The target is the ethyl tert-butyl ether degradation protein EthD from an unclassified Microbacterium.

Target sequence: MSDTEVKGLLMVQMEVAPEDVAELDAWYWEEHIPERLACPGFLSARRFQMADGSPKFVALYELDGIGALETSEYRHVIENSTARTKAVGRMATITRVEYVELHDPAPQGEPAAP

Starting nanobody, numbered sequentially along the chain: QVKLQESGGGLVQPGGSLRLSCASSVPISSLIVMGWYRQAPGKQRELVAGISNRGRTKYADSVKGRFTISRDDAKNTVFLQMNSLTTEDTAVYYCNAFYLNNGIFKLYWGQGTQVTVSS

Predicted complex (target, then binder):
Amino acid sequence: MSDTEVKGLLMVQMEVAPEDVAELDAWYWEEHIPERLACPGFLSARRFQMADGSPKFVALYELDGIGALETSEYRHVIENSTARTKAVGRMATITRVEYVELHDPAPQGEPAAP
Amino acid sequence: QVKLQESGGGLVQPGGSLRLSCASSVPISSLIVMGWYRQAPGKQRELVAGISNRGRTKYADSVKGRFTISRDDAKNTVFLQMNSLTTEDTAVYYCNAFYLNNGIFKLYWGQGTQVTVSS
């Protein structure tokens, strides 16, 4: 694990019909997040729902670097998705975005203001 | 912190059986999914079997019908019964556990146990 590589973040947003929320949640919990976290470079995951309670969710995966998305292990799980994962893909509107961590320029000394 | 300890590996002849155990430092009822992965020399680590805290199981196609994952909450242990072993099953077998703490999902790994199938 290189400690010089900038960390990454994979954001996956899914919107489903209200009747599909229970299966989306069970699939994430039982299968999808464990499968992703088993890939090298996937460090952790968090899930959030729209604050108004609508059935729109985001999963955030912390990555050791954006290269985690190019490993043979990750390609394998993507290319060999389960029937359950394919079914979730048909019931959801999905947005997927990849980010790199910004470096804080490390503020020094006393705060200037306010 | 979740600590996992594998045991039960060893040398076995083709057609033989082994039972792997994975003991947990925390109650396994609190672990969402536990499972076994394996890695042969020169190969990538691959899923073998998994079991959720609700009892749902999953198997790799290459082991289906030969391997059985089970859990014993009272012993705080997950087992992998491996039958009809072949040389292609030779690998280091790793136990893992998927845990949610303060809204963060993390996966914990054991250190592995060697399984060698050889005549």

All structures and effects described here come from comparing computed models of the complex, not from measurement.

The first mutant, F98L+F105Y in CDR3, is expected to be a much stronger binder than the starting nanobody. L98 still rests on the target's I33 and P34, though it no longer reaches L37. Y105 keeps the backbone hydrogen bond to target A45 and the packing of the old ring, and adds contact with R47. Elsewhere, binder V33 loses touch with target E30. This comparison cannot divide the credit between the replacements, and both pass into the incumbent, the best design so far.

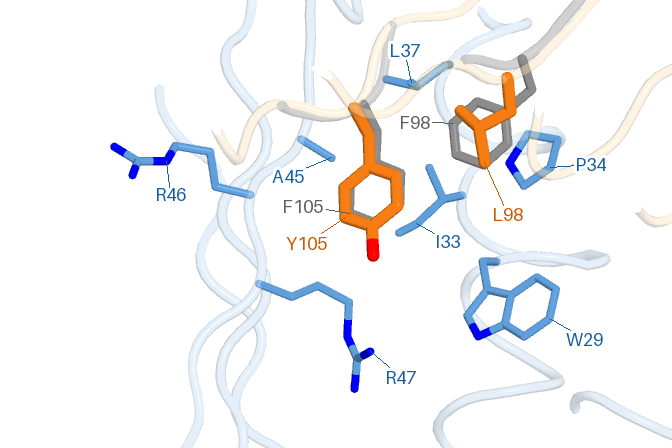
F98L+F105Y near target W29, I33, P34, A45 and R47, with old side chains in gray, new ones in orange and target residues in blue. Throughout, dashed lines are the polar contacts of just the one model drawn; a bond that most other predictions lack is treated as absent in the text.

With Y105R, the modelled interaction gets far weaker. The tyrosine lies against the target's W29, I33, A45 and R47, whereas the arginine mutant cannot be placed reliably on the target. A positive charge is probably unwelcome on a largely nonpolar patch bordered by arginines. Y105 stays.

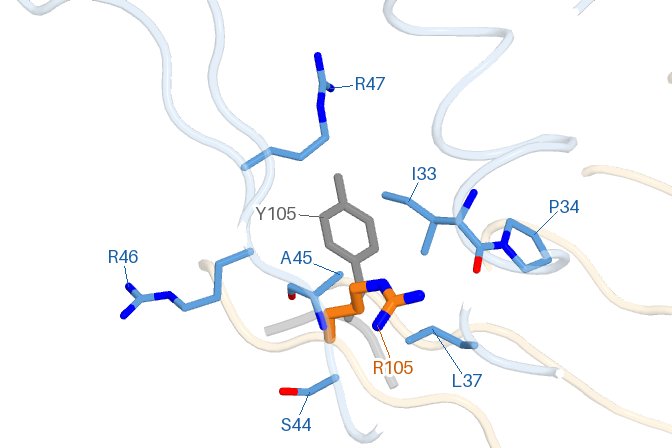
Y105R laid onto the earlier design's pose, near target I33, A45, R46 and R47.

V33I, in CDR1, is expected to be a weaker binder. The valine touches target P34, and the isoleucine reaches E30 as well. The added contact does not explain the loss, although an extra methyl group may fit poorly against this helix. The valine is kept.

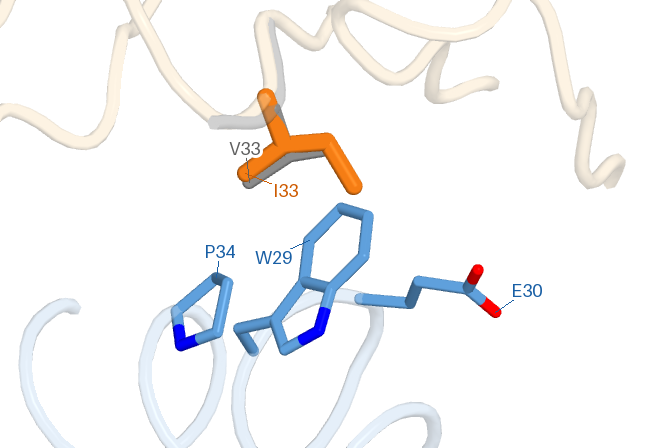
V33I beside target W29, E30 and P34.

The modelled interaction gets stronger with K58R in CDR2. In the incumbent, the lysine forms a salt bridge with target E31. Arginine preserves the bridge and also packs against that glutamate, so its broad, flat guanidinium group seems the better match. This mutant becomes the incumbent.

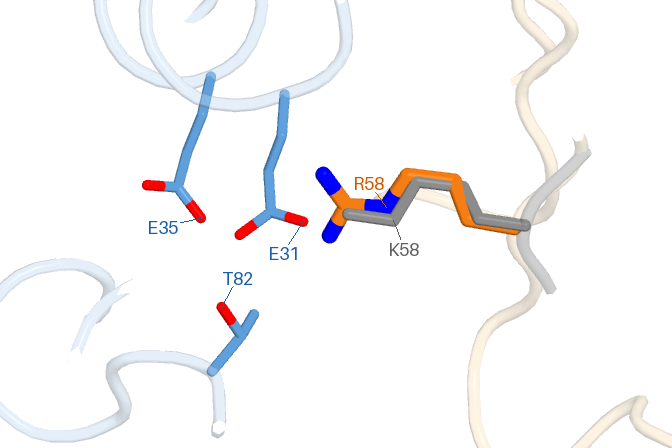
K58R with target E31, E35 and T82.

Restoring phenylalanine through Y105F leaves predicted binding about the same. In this background both rings lie on the target's I33 and A45 and keep the backbone hydrogen bond, and phenylalanine also touches W29. The hydroxyl appears dispensable, which suggests that F98L supplied much of the first mutant's gain. The incumbent retains tyrosine.

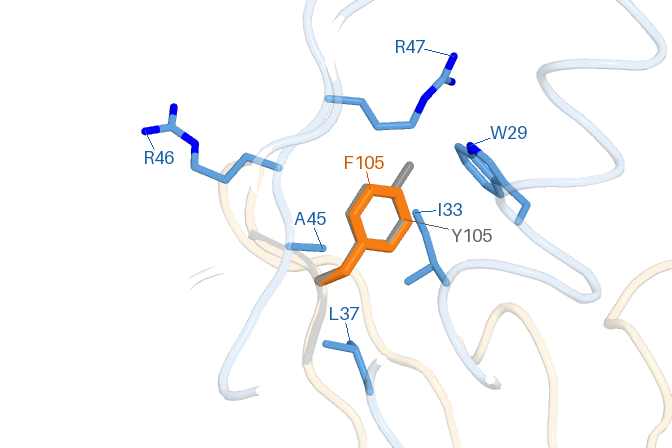
Y105F among target W29, I33, A45 and R47.

R58G is expected to be a much weaker binder. Glycine gives up both the salt bridge and the packing with target E31, and binder S52 also slips off E30. The likely cause is the missing charge pair, perhaps compounded by a more flexible backbone, and R58 remains.

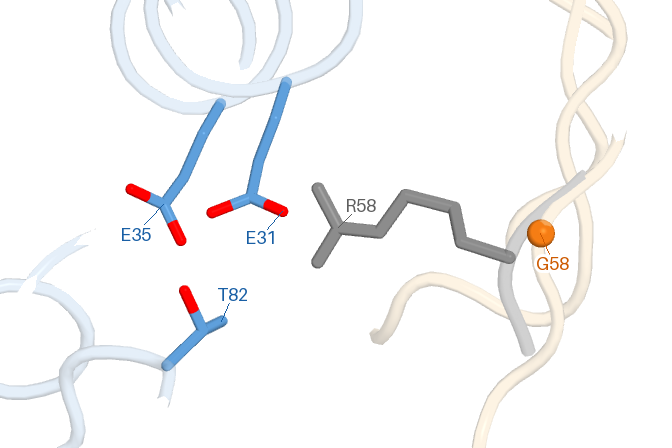
R58G near target E31, E35 and T82.

Another CDR2 replacement, R56N, makes little difference to the modelled interaction. The arginine forms a salt bridge with target E30 but also sits close to the like charge of R84. Asparagine still packs on E30, offers it a hydrogen bond and avoids the repulsion. These effects may roughly cancel, and the incumbent stands.

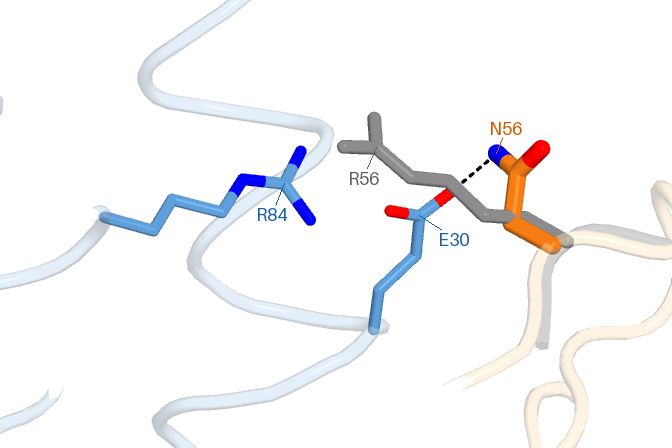
R56N with target E30 and R84.

For S52P, also in CDR2, predicted binding is essentially unchanged. Proline touches target E30 as serine does, while binder R56 loses its packing and salt bridge with that residue. This again suggests that the R56 bridge adds little overall. Serine is retained.

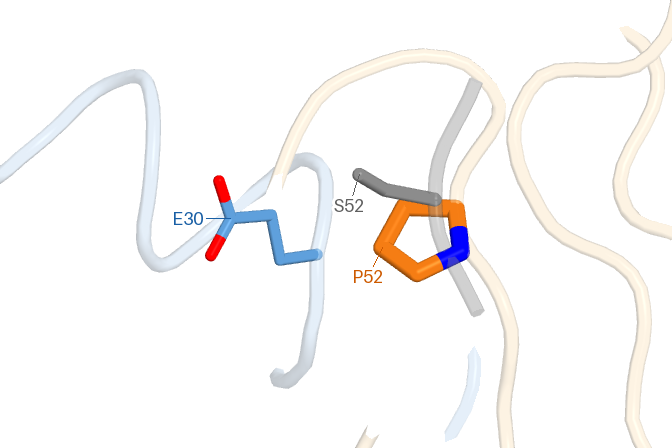
S52P next to target E30.

The modelled interaction becomes far weaker with S52H+K106Y, which alters CDR2 and CDR3 together. H52 still meets target E30, and Y106 still meets S44, but their neighbors suffer. Binder I32 loses target W29, Y105 loses I33, and L107 loses P34. One or both rings may unsettle the fit along the helix, and neither replacement is kept.

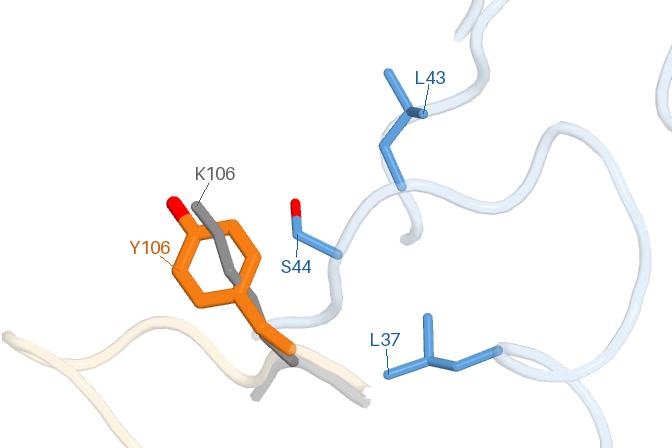
K106Y near target L37, L43 and S44.

L98P, in CDR3, is expected to be a weaker binder. Leucine covers the target's I33 and P34, whereas proline reaches only P34. Binder L107 also loses P34, and R56 stops packing on E30. New contacts from binder V33 to E30 and from R58 to E35 evidently fail to compensate. Proline probably leaves the nonpolar patch underfilled and may distort the backbone, so L98 stays.

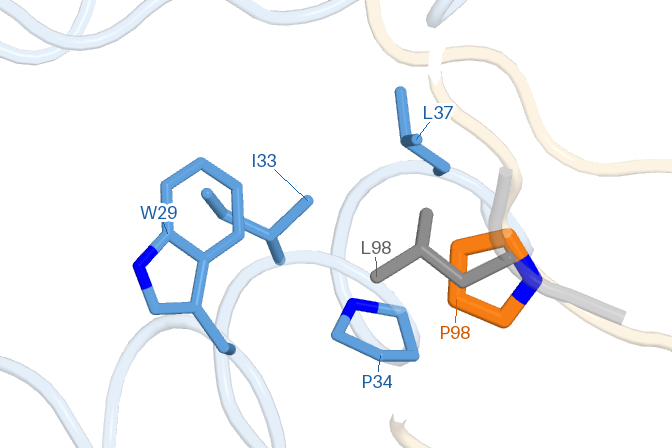
L98P facing target W29, I33, P34 and L37.

With R54V in CDR2, the modelled interaction holds steady. The arginine leans on target W29, while the shorter valine only grazes E30, and binder Y105 picks up contact with R47. The long side chain does not seem essential here, but replacing it brings no advantage and the incumbent is unchanged.

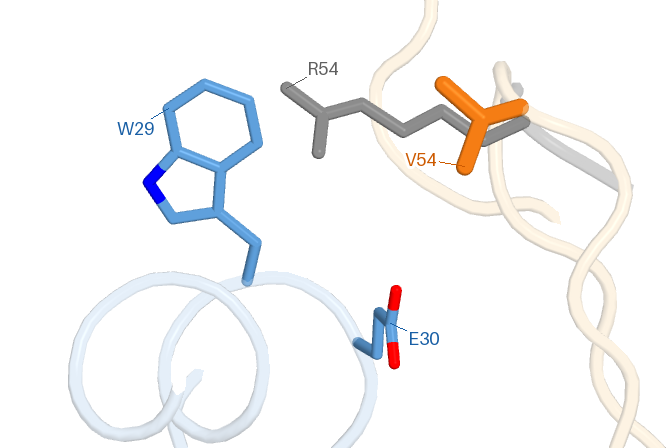
R54V beside target W29 and E30.

Next door, N53L is expected to bind about as well as the incumbent. Asparagine rests against target W29, which leucine hardly reaches. A more hydrophobic side chain presumably gains little when it does not settle against the indole ring. N53 is kept.

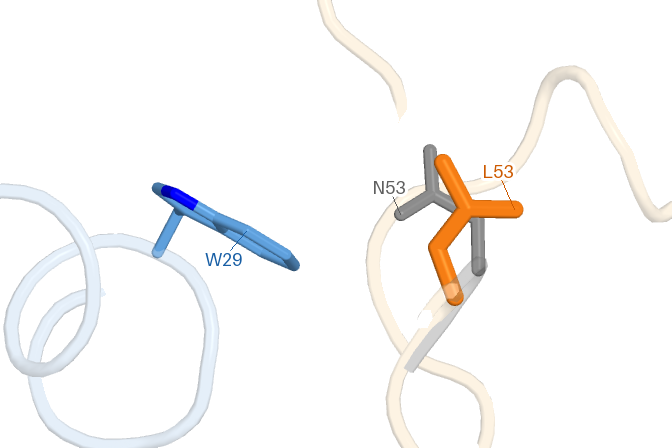
N53L near target W29.

S52H on its own is expected to be a much weaker binder. Histidine keeps the contact with target E30, and binder V33 gains one there, but L107 again comes away from P34. Since serine and proline are both accommodated, the imidazole may be too bulky for this site. This replacement could account for the loss seen with S52H+K106Y, leaving the effect of K106Y unresolved. S52 remains.

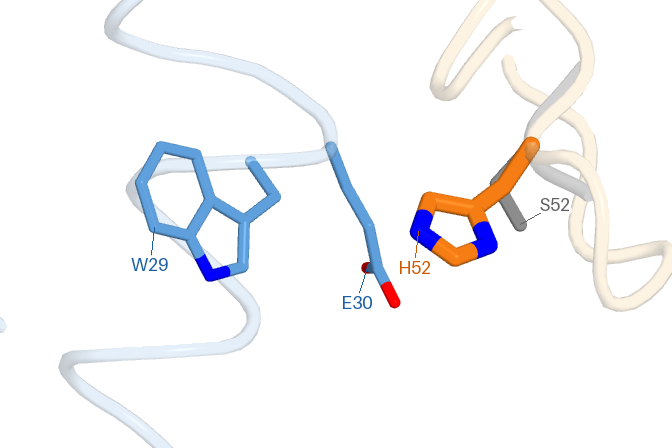
S52H against target W29 and E30.

In CDR1, I32V has no appreciable effect on predicted binding. Both side chains pack on target W29, so the additional carbon of isoleucine appears to contribute little. The incumbent keeps I32.

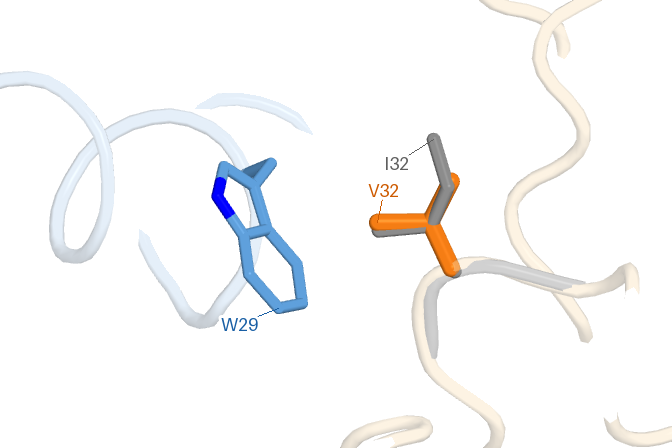
I32V alongside target W29.

The modelled interaction gets weaker with G103E in CDR3. Glutamate might seem a natural partner for target R46, yet like the glycine it only brushes A45 and R46, and no salt bridge forms. The contacts leave the loss unexplained, though the loop may need a conformation that glycine adopts more easily. G103 is retained.

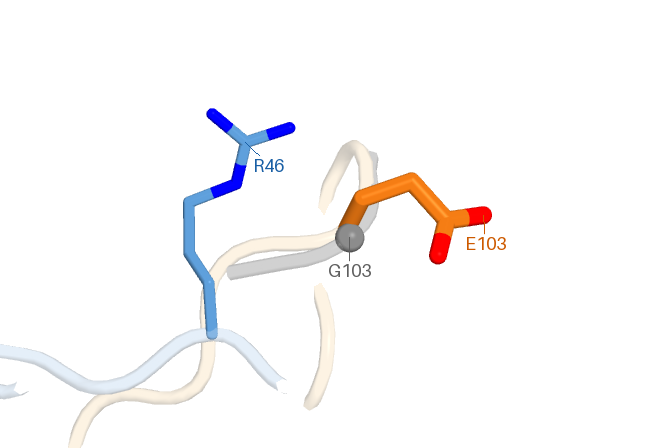
G103E near target R46.

L107I, further along CDR3, is expected to be a much weaker binder. Leucine spans the target's P34, L37 and A38. Isoleucine misses A38, and binder S52 also loses E30. Because these side chains are isomers, shape is the likely issue: branching close to the backbone seems to suit this stretch of helix poorly. Leucine stays.

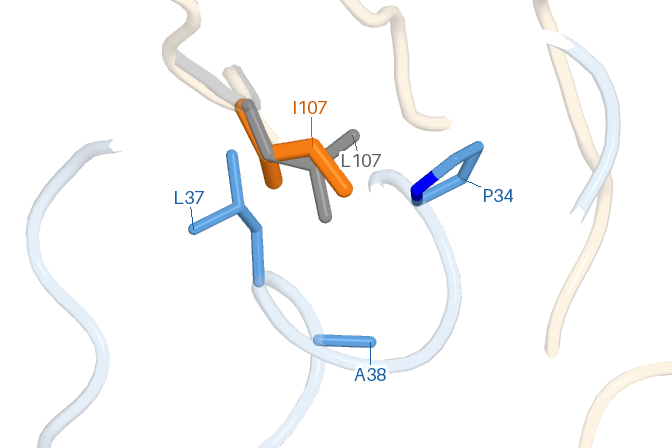
L107I against target P34, L37 and A38.

The paired replacements N53R+Y105L leave the modelled interaction much as it was. R53 gives up the asparagine's contact with target W29 and finds no lasting partner. L105 preserves the packing on the target's I33 and A45, along with the backbone hydrogen bond. Unless opposing effects cancel, position 105 can do without an aromatic ring. Neither replacement is adopted.

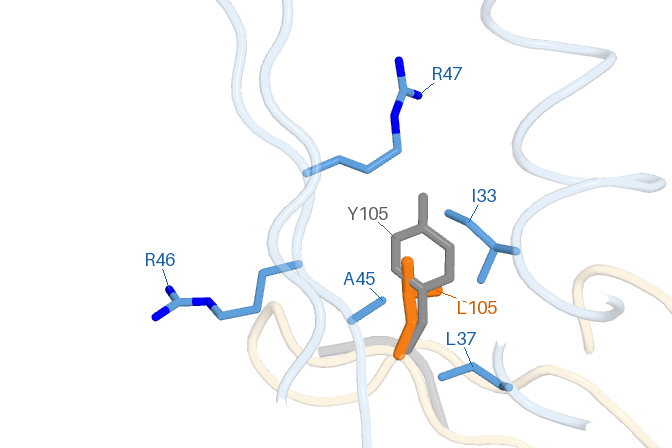
Y105L among target I33, L37, A45 and R47.

I32L, in CDR1, is expected to be a stronger binder. Leucine packs on target W29 as isoleucine does, but its neighbors gain contacts: binder V33 now touches W29 and E30, and S52 reaches W29. Leucine branches further from the backbone than isoleucine or valine, which may let CDR1 and CDR2 close more snugly around the tryptophan. This mutant becomes the incumbent.

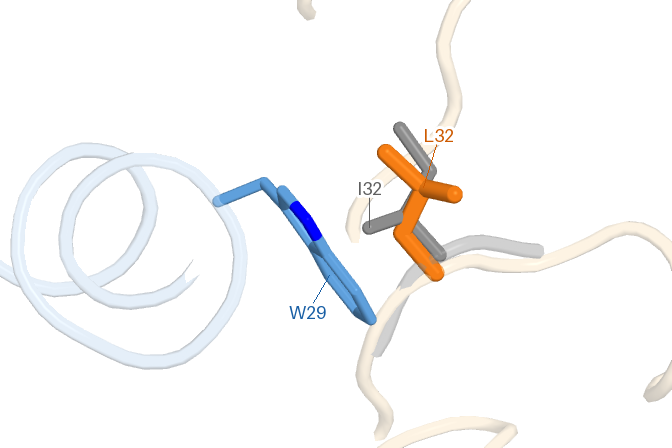
I32L beside target W29.

The best design overall carries I32L+K58R+F98L+F105Y. Its interface is modelled with confidence, and it is expected to be a much stronger binder than the starting nanobody.

Final sequence: QVKLQESGGGLVQPGGSLRLSCASSVPISSLLVMGWYRQAPGKQRELVAGISNRGRTRYADSVKGRFTISRDDAKNTVFLQMNSLTTEDTAVYYCNALYLNNGIYKLYWGQGTQVTVSS

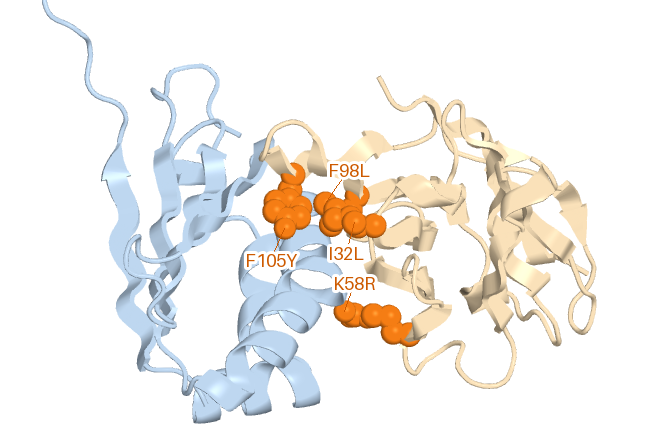
The final complex, with the target in pale blue, the binder in pale orange and the side chains of I32L+K58R+F98L+F105Y as orange spheres.

Against this target, the predictions favor well-fitted nonpolar side chains along the helical surface formed by W29, I33, P34, L37 and A38. Leucine is the preferred residue among those tried at binder positions 32, 98 and 107, and valine at 33. Binder position 105 holds a backbone hydrogen bond to the target strand at A45 and suits tyrosine, phenylalanine or apparently leucine. Framework residues Y37 and W109 also cover target A38, and Q44 meets S72 and E73, although these binder positions remain untested.

On the acidic side of the helix, the predictions favor arginine at binder position 58, paired with target E31, and a compact residue at 52, next to E30. Binder positions 53, 54 and 56 tolerate the alternatives tried. The replacements to avoid are arginine at 105, glycine at 58, histidine at 52, proline at 98, glutamate at 103, and isoleucine at 33 or 107.